Reading a nanobody interface on MJ1331

A leucine on one of the target's helices sits at the center of this site, with nanobody side chains gathered around it. The target is the acylphosphatase-like domain of protein MJ1331 from Methanocaldococcus jannaschii. All structures and outcomes here are computed rather than measured, with each effect judged by comparing predicted interfaces.

Target sequence: TYELRIYGNVECAEFIDKVESLGKLLDVNGVVYVYKDSVRILANFPNEKKRQLFKEIIKDLEDDGGLIKVERIEERDLNTYIEFPNGLNKIST

Starting nanobody: EVQVVESGGGLVQPGGSLRLSCAASGFTFSFSYIVLGWYRQAPGNQHERVAIISPGDRTYYPDSVKGRFTISRDNAKNTGYLQMNSLKSEDTAVYYCAALDLKYGPEIYWGQGTQVTVSS

Predicted complex (target, then binder):
Amino acid sequence: TYELRIYGNVECAEFIDKVESLGKLLDVNGVVYVYKDSVRILANFPNEKKRQLFKEIIKDLEDDGGLIKVERIEERDLNTYIEFPNGLNKIST
Amino acid sequence: EVQVVESGGGLVQPGGSLRLSCAASGFTFSFSYIVLGWYRQAPGNQHERVAIISPGDRTYYPDSVKGRFTISRDNAKNTGYLQMNSLKSEDTAVYYCAALDLKYGPEIYWGQGTQVTVSS
């Protein structure tokens, strides 16, 4: 299971909704939430190629007004497996 | 409203080829911001993802079709393609395209599907 931390102008609901939709399209299972000054994702990926594809697509996310901007993504292998329900689901913190 | 429509399905013999098209229509948005996917469903089976292409033209294929199917797109025509070669009977399914707009909305747009039948 990986943790992704996404930094930038990204804390709006539109960004989170796009991340959820991307997770559905790419069959990524996990959770997405805002914590401190980042959006965090805990997720399982079927392979490294799909994980890199997911990250690359997130880097290119924008909204209609161009206010969403991803500045950097940090990733960490948690060295453990966490089971998630189907889909990438937003949670409140 | 954005819509996607598949075409190019049909009956083909094993070992044959088909090229599917996914035409997007509706709003004035750039196809270059779209994540495009091809999915298939055979009777009694679960929905299977068979190809993904990102706005940067990075692709993903599951092992079941890798080397035989190629996803591509023409952004000027707002159209995606799935080239299917070396078709097998297990490729028989309804094929769907799906589009996710990374710039203008979080919705996934699904087509109605096109039937591909591989049979002697």
């Amino acid at each position: 299971t990986y943790e992704l931390r996404i930094y930038g102008n990204v804390e709006c609901a539109e960004f989170i909704d796009k991340v959820e939709s991307l997770g559905k399209l790419l069959d990524v299972n996990g959770v997405v939430y805002v914590y401190k000054d980042s959006v965090r994702i805990l997720a399982n990926f079927p392979n490294e190629k799909k994980r890199q594809l997911f990250k690359e697509i997130i880097k290119d996310l924008e909204d209609d007004g161009g206010l969403i901007k991803v500045e950097r993504i940090e990733e960490r292998d948690l060295n453990t497996y966490i089971e998630f329900p189907n889909g990438l689901n937003k949670i409140s913190t | 409203e954005v819509q996607v429509v598949e075409s190019g399905g049909g009956l083909v013999q094993p070992g044959g080829s088909l090229r599917l098209s996914c035409a997007a229509s509706g709003f004035t948005f750039s196809f270059s911001y779209i994540v495009l996917g091809w999915y298939r469903q055979a009777p009694g089976n679960q929905h299977e993802r068979v190809a993904i292409i990102s706005p940067g033209d990075r692709t993903y294929y599951p092992d079941s079709v890798k080397g035989r199917f190629t996803i591509s797109r023409d952004n000027a025509k707002n159209t995606g393609y799935l080239q299917m070669n070396s078709l097998k009977s297990e490729d028989t399914a309804v094929y769907y395209c799906a589009a996710l707009d990374l710039k203008y909305g979080p919705e996934i747009y699904w087509g109605q599907g096109t039937q591909v039948t591989v049979s002697s």

Numbering runs sequentially along each chain and follows no antibody scheme. The central leucine is target L25, which forms a hydrophobic patch with L22, L26, L53, I57 and L61. Charged target residues surround it, including K18, K49, K50, E56, D60, E62 and D63. The starting binder meets L25 with V35 in CDR1, Y39 and R49 in the framework, and L100 in CDR3. Each variant is made from the running best, initially this design, and compared with it.

What happens with Y60->E in CDR2, plus A98->Y and G105->W in CDR3? Binder Y60 rests against target K50, while A98 and G105 only graze target L25 and K18, respectively.

Prediction: The variant is disfavored by the calculation and is dropped. It has no reliably modelled binding position. Two small residues become aromatic, so crowding is possible, but no single mutation can be blamed.

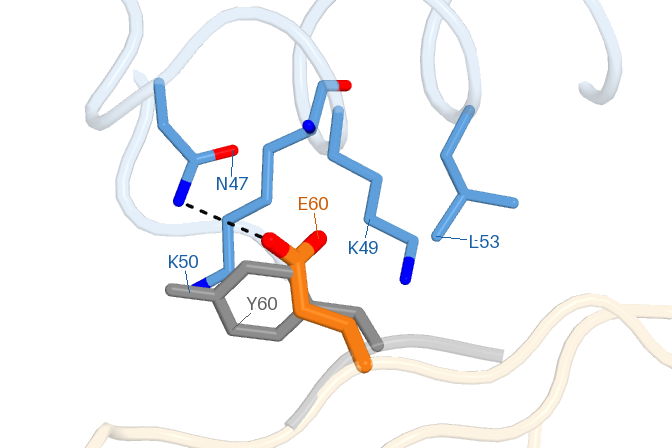
Y60->E near target N47, K49, K50 and L53, with the old side chain gray, the new one orange and target residues blue. Throughout, dashed lines are the polar contacts of just the one model drawn; the discussion ignores those that don't recur across predictions.

How does CDR3 respond to K103->T and P106->W? Binder K103 forms a salt bridge with target E62 and a backbone hydrogen bond to K18. Binder P106 lies against target D17 and K18, its backbone bonding to S21.

Prediction: Binding is predicted to weaken, and the placement becomes uncertain. Losing a charge pair, the proline's restraint on the loop, or both could be responsible.

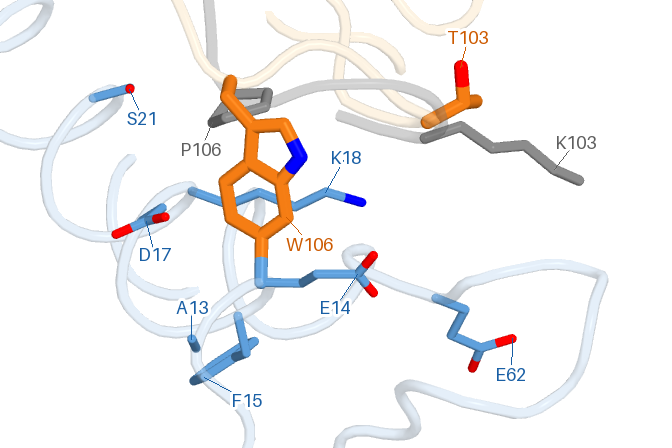
P106->W and K103->T with target residues including D17, K18, S21 and E62.

What about V35->M in CDR1 with P106->Q? The valine touches target L25 and I57, and the proline sits on target D17 and K18.

Prediction: This pair underperforms in silico, leaving no dependable contacts to inspect. Methionine and glutamine are longer and more flexible than the residues they replace, which may spoil a compact fit.

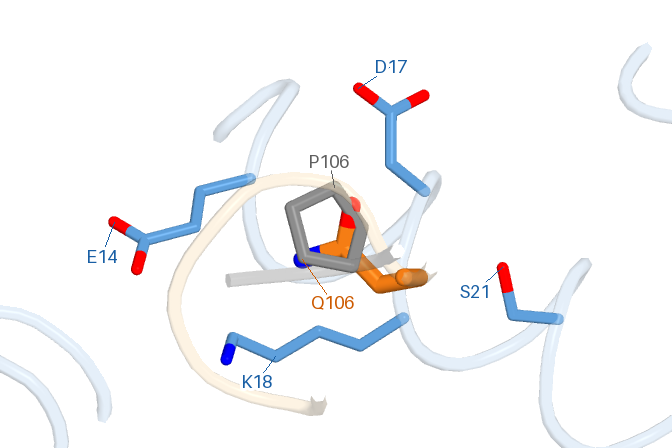
P106->Q beside target E14, D17, K18 and S21.

What follows from L100->R and G105->S in CDR3? Binder L100 covers target S21, L22 and L25, whereas G105 just brushes target K18.

Prediction: The modelled interaction gets weaker, and the binder's position cannot be trusted. A charge against the target's leucines is a plausible cost, although the lost glycine may matter too.

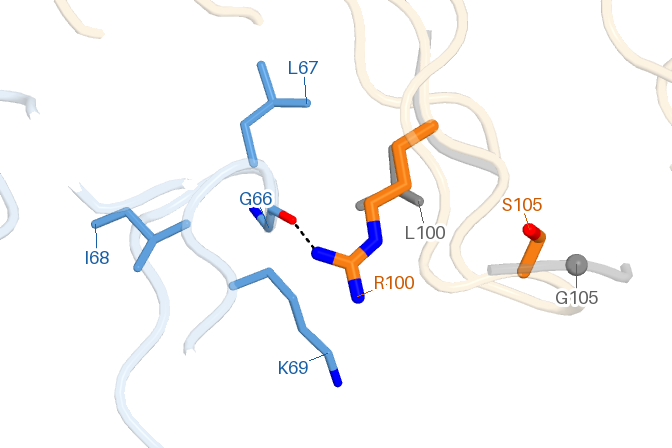
L100->R and G105->S, with the old binder laid onto the new pose, near target G66, L67, I68 and K69.

How do two aromatics, T59->Y in CDR2 and I108->F in CDR3, fare? Binder T59 scarcely reaches target K49, and I108 leans on target S21 and K24.

Prediction: They are predicted to impair binding. The rings may need more room than these positions offer, but the complex is too uncertain to show it.

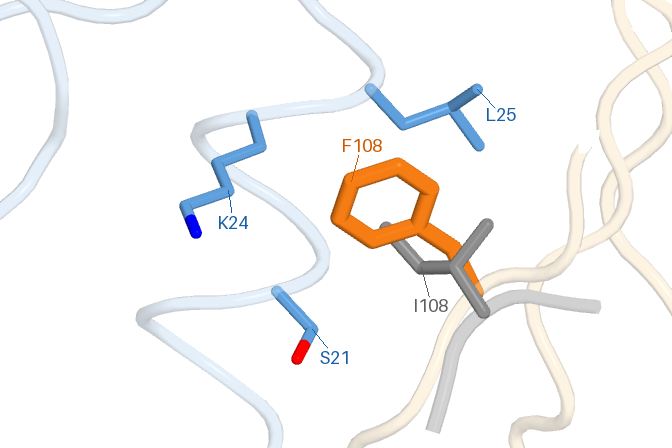
I108->F beside target S21, K24 and L25.

What do S54->W, T59->W and L100->Y do together? In CDR2, S54 touches target I57 and T59 lies at the fringe near target K49, while binder L100 meets the central leucines.

Prediction: The calculation disfavors the trio and finds no convincing arrangement. With three side chains enlarged at once, the cause stays unresolved.

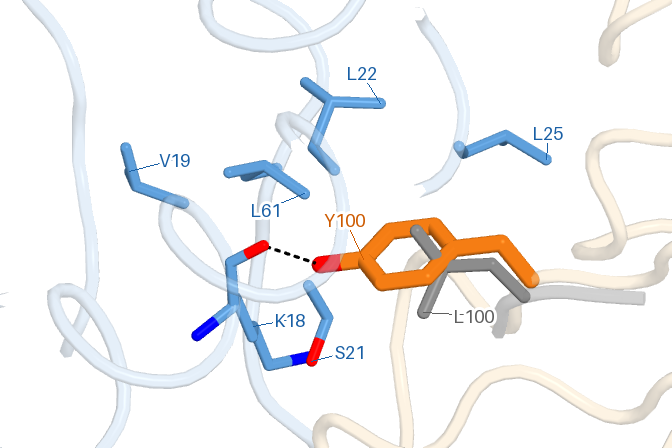
L100->Y among target K18, V19, S21, L22, L25 and L61.

What if the mutations are V35->L and L100->W? Both original residues contact target L25, with the valine also reaching I57 and the leucine S21 and L22.

Prediction: Weaker binding is predicted, without a settled pose. Enlarging two side chains that share one target leucine might overfill the space, but this says little about either mutation alone.

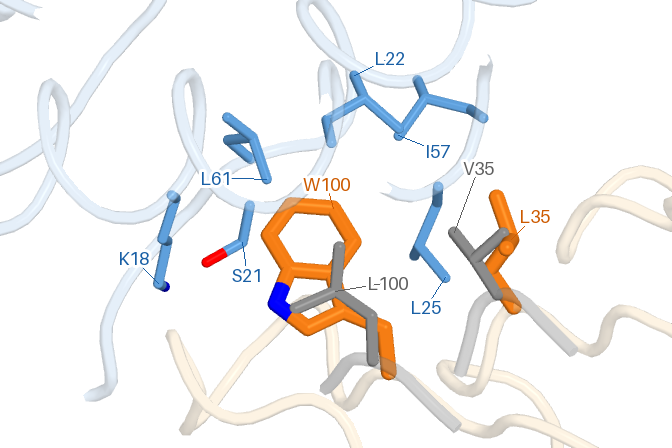
L100->W and V35->L with target K18, S21, L22, L25, I57 and L61.

Where do A98->L and K103->F lead? Binder A98 has only a glancing contact with target L25, and K103 pairs with target E62.

Prediction: The variant underperforms the running best in silico, and its contacts are unreliable. Phenylalanine cannot form a salt bridge, which may be costly beside an acidic target loop.

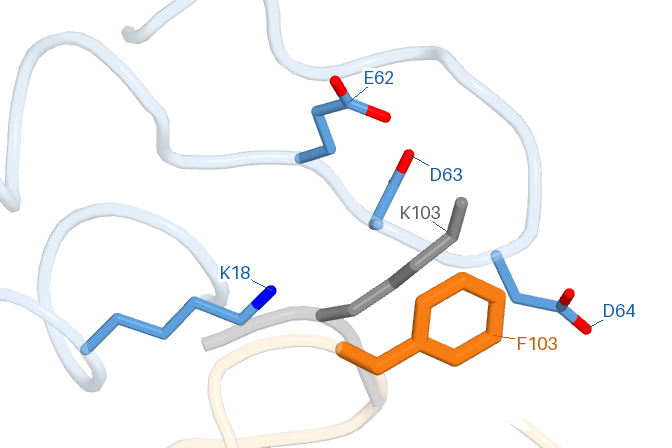
K103->F near target K18, E62, D63 and D64.

How does Y60->E behave alongside S54->Y? In CDR2, the existing tyrosine contacts target K50 and the serine contacts target I57.

Prediction: The pair is predicted to weaken binding, with no clear docking geometry. Glutamate near a lysine looks reasonable, but both variants containing it also add aromatic bulk, so its own effect is unknown.

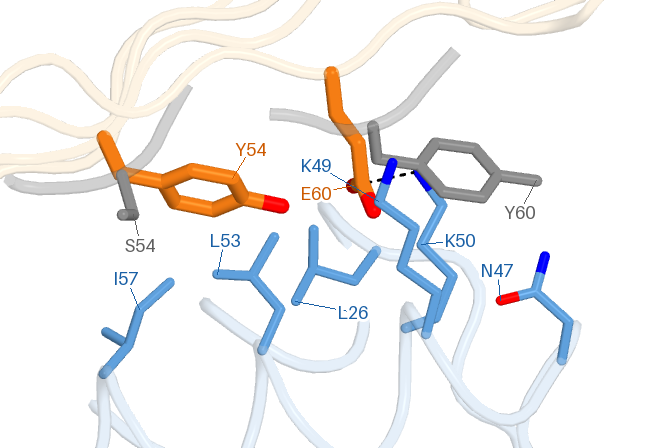
Y60->E and S54->Y with target L26, N47, K49, K50, L53 and I57.

What comes of I52->M in CDR2 with G105->E and P106->H? Binder I52 nestles against target L26 and L53. The glycine and proline lie by target K18, with the proline also meeting D17 and S21.

Prediction: This combination is disfavored by the calculation and yields no trustworthy complex. Glycine followed by proline often shapes a turn, so replacing both may disturb CDR3.

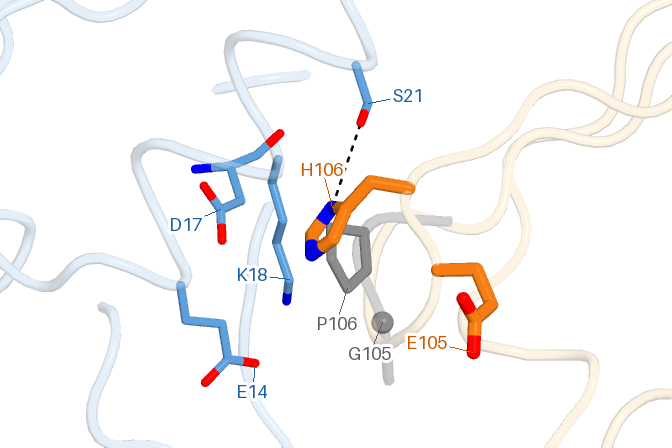
P106->H and G105->E near target E14, D17, K18 and S21.

What is the effect of K103->H with I108->S? The lysine bridges to target E62, and the isoleucine lies along target S21 and K24.

Prediction: The modelled interaction weakens and the pose is doubtful. Histidine is mostly neutral and serine is small, so both charge attraction and packing could suffer.

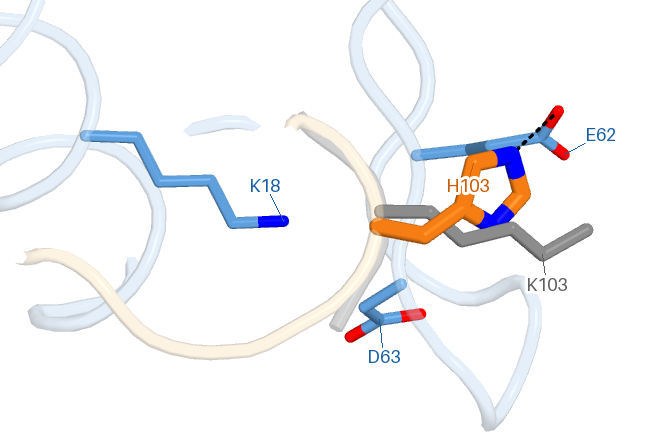
K103->H beside target K18, E62 and D63.

How about S54->E and L102->R? Binder S54 touches target I57. In CDR3, L102 presses on target I57 and L61 and bonds through its backbone to K18.

Prediction: Binding is predicted to be impaired, so the starting design remains the running best. No reliable structure emerges, but placing charges against hydrophobic I57 is a likely penalty.

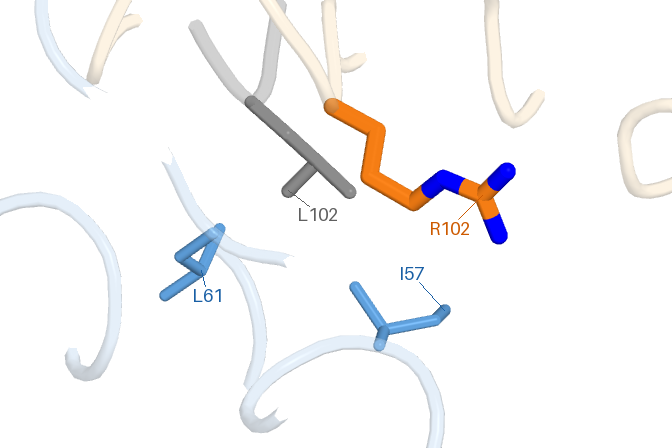
L102->R beside target I57 and L61.

What happens with R58->T in CDR2 and K103->R in CDR3? Each original residue makes a salt bridge, R58 with target E56 and K103 with target E62.

Prediction: The variant is favored by the calculation and becomes the running best. Binder T58 packs against target L53 and hydrogen-bonds to E56, which also gains a hydrogen bond from binder S54. Binder R103 keeps the E62 bridge and lies against that residue, although the backbone bond to target K18 goes, as does binder Y104's contact with target D64. Threonine may let CDR2 fit more closely while arginine preserves the charge match, but their contributions cannot be separated.

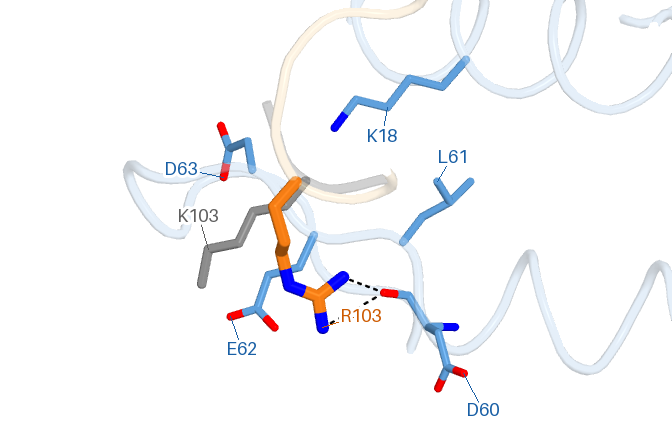
K103->R with target K18, D60, L61, E62 and D63.

How does CDR2 respond to G56->R and Y60->D? Binder G56 hardly meets target E56. In the running best, binder Y60 rests on target K50 and hydrogen-bonds to N47.

Prediction: The modelled interaction gets stronger, and both mutations carry forward. Binder R56 lies along target E56 and forms a salt bridge with target D60. The binder's own D60 bridges to target K49 and K50, while binder I52 trades its contact with target L53 for L25. Matching opposite charges around the hydrophobic patch probably explains the gain. The earlier glutamate at binder position 60 came with different mutations, so this does not establish a preference for aspartate.

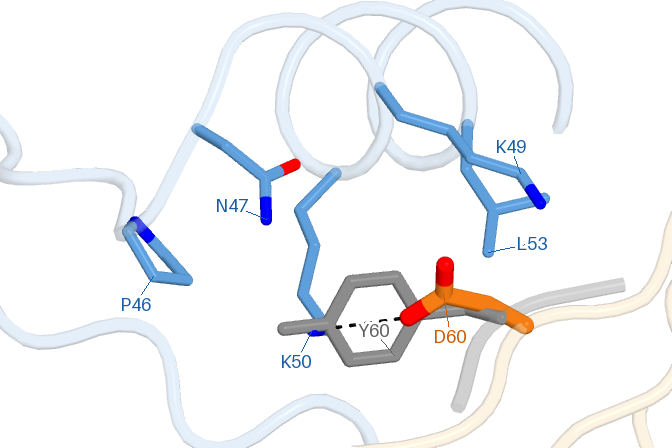
Y60->D near target P46, N47, K49, K50 and L53.

What do L100->W, D101->N and Y104->D do in CDR3? Binder L100 contacts target S21, L22 and L25, D101 has no persistent partner on the target, and Y104 skims target K18 and D64.

Prediction: Binding is predicted to improve slightly, making this the running best. Binder W100 retains the leucine's contacts and extends to target K18 and L61. Neither N101 nor D104 holds a steady target contact, but binder R103 gains a hydrogen bond to the backbone of target E62 and packing against D63. Broader coverage by tryptophan may help. Its earlier setback came with V35->L and a different CDR2, which suggests that context matters.

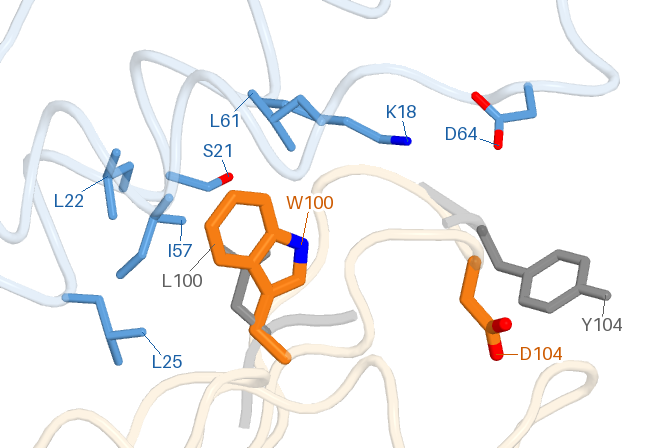
L100->W and Y104->D with target K18, S21, L22, L25, I57, L61 and D64.

What about F29->H and I34->V in CDR1? Neither original residue makes lasting contact with the target.

Prediction: The variant outperforms the running best in silico and replaces it. The new residues also lack steady target contacts, so the contacts do not explain the gain. An indirect effect on loop shape is possible.

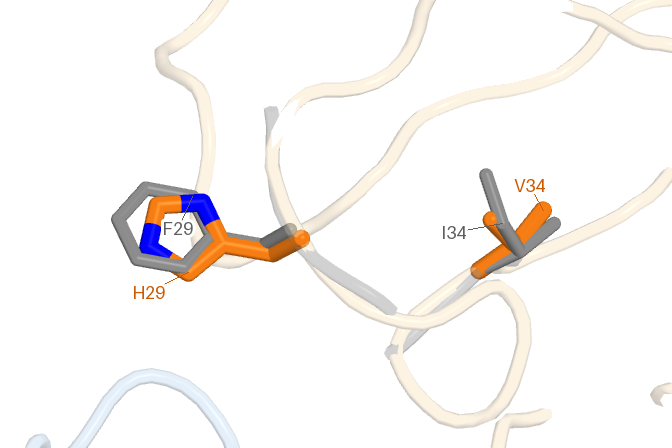
F29->H and I34->V, with no target residue close enough to be drawn.

This last variant is the overall best and is predicted to bind far better than the start. It carries F29->H, I34->V, G56->R, R58->T, Y60->D, L100->W, D101->N, K103->R and Y104->D.

Final nanobody: EVQVVESGGGLVQPGGSLRLSCAASGFTHSFSYVVLGWYRQAPGNQHERVAIISPRDTTDYPDSVKGRFTISRDNAKNTGYLQMNSLKSEDTAVYYCAAWNLRDGPEIYWGQGTQVTVSS

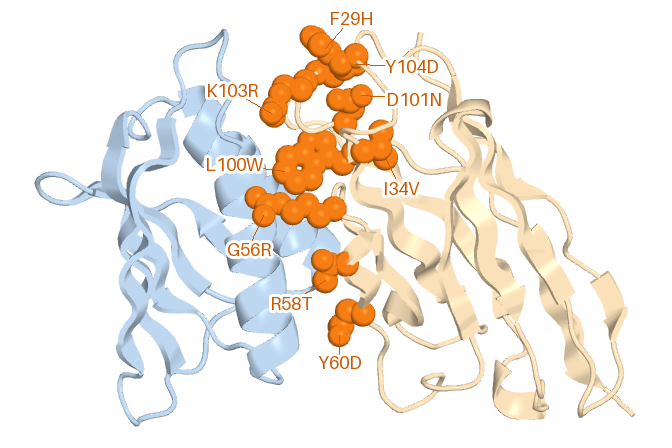
The whole final complex, with the target pale blue, the binder pale orange and side chains that differ from the start as orange spheres.

For this target, the predictions favor a hydrophobic center with matched charges around it. Binder V35, Y39, I52, W100 and I108 surround target L25, while binder L102 covers target I57 and L61. Position 100 accommodates leucine or, with valine kept at 35, tryptophan. Backbone hydrogen bonds from binder L102 and P106 tie CDR3 to target K18 and S21.

At the rim, the favored design uses small hydroxyl side chains at binder 54 and 58 to bond with target E56. It places arginine at binder 56 against target D60, and aspartate at binder 60 against target K50. Binder 103 appears to want a positive charge for the acidic loop, where its salt bridge in the final model is with target D63. Framework R49 pairs with target D27 in that model.

The predictions disfavor variants that put charge at binder 100 or 102, remove it from 103, replace P106 or I108, or enlarge positions 35, 54, 59, 98 or 105. Because every mutation arrived with others, these are patterns across combinations, and none is proven for a single residue.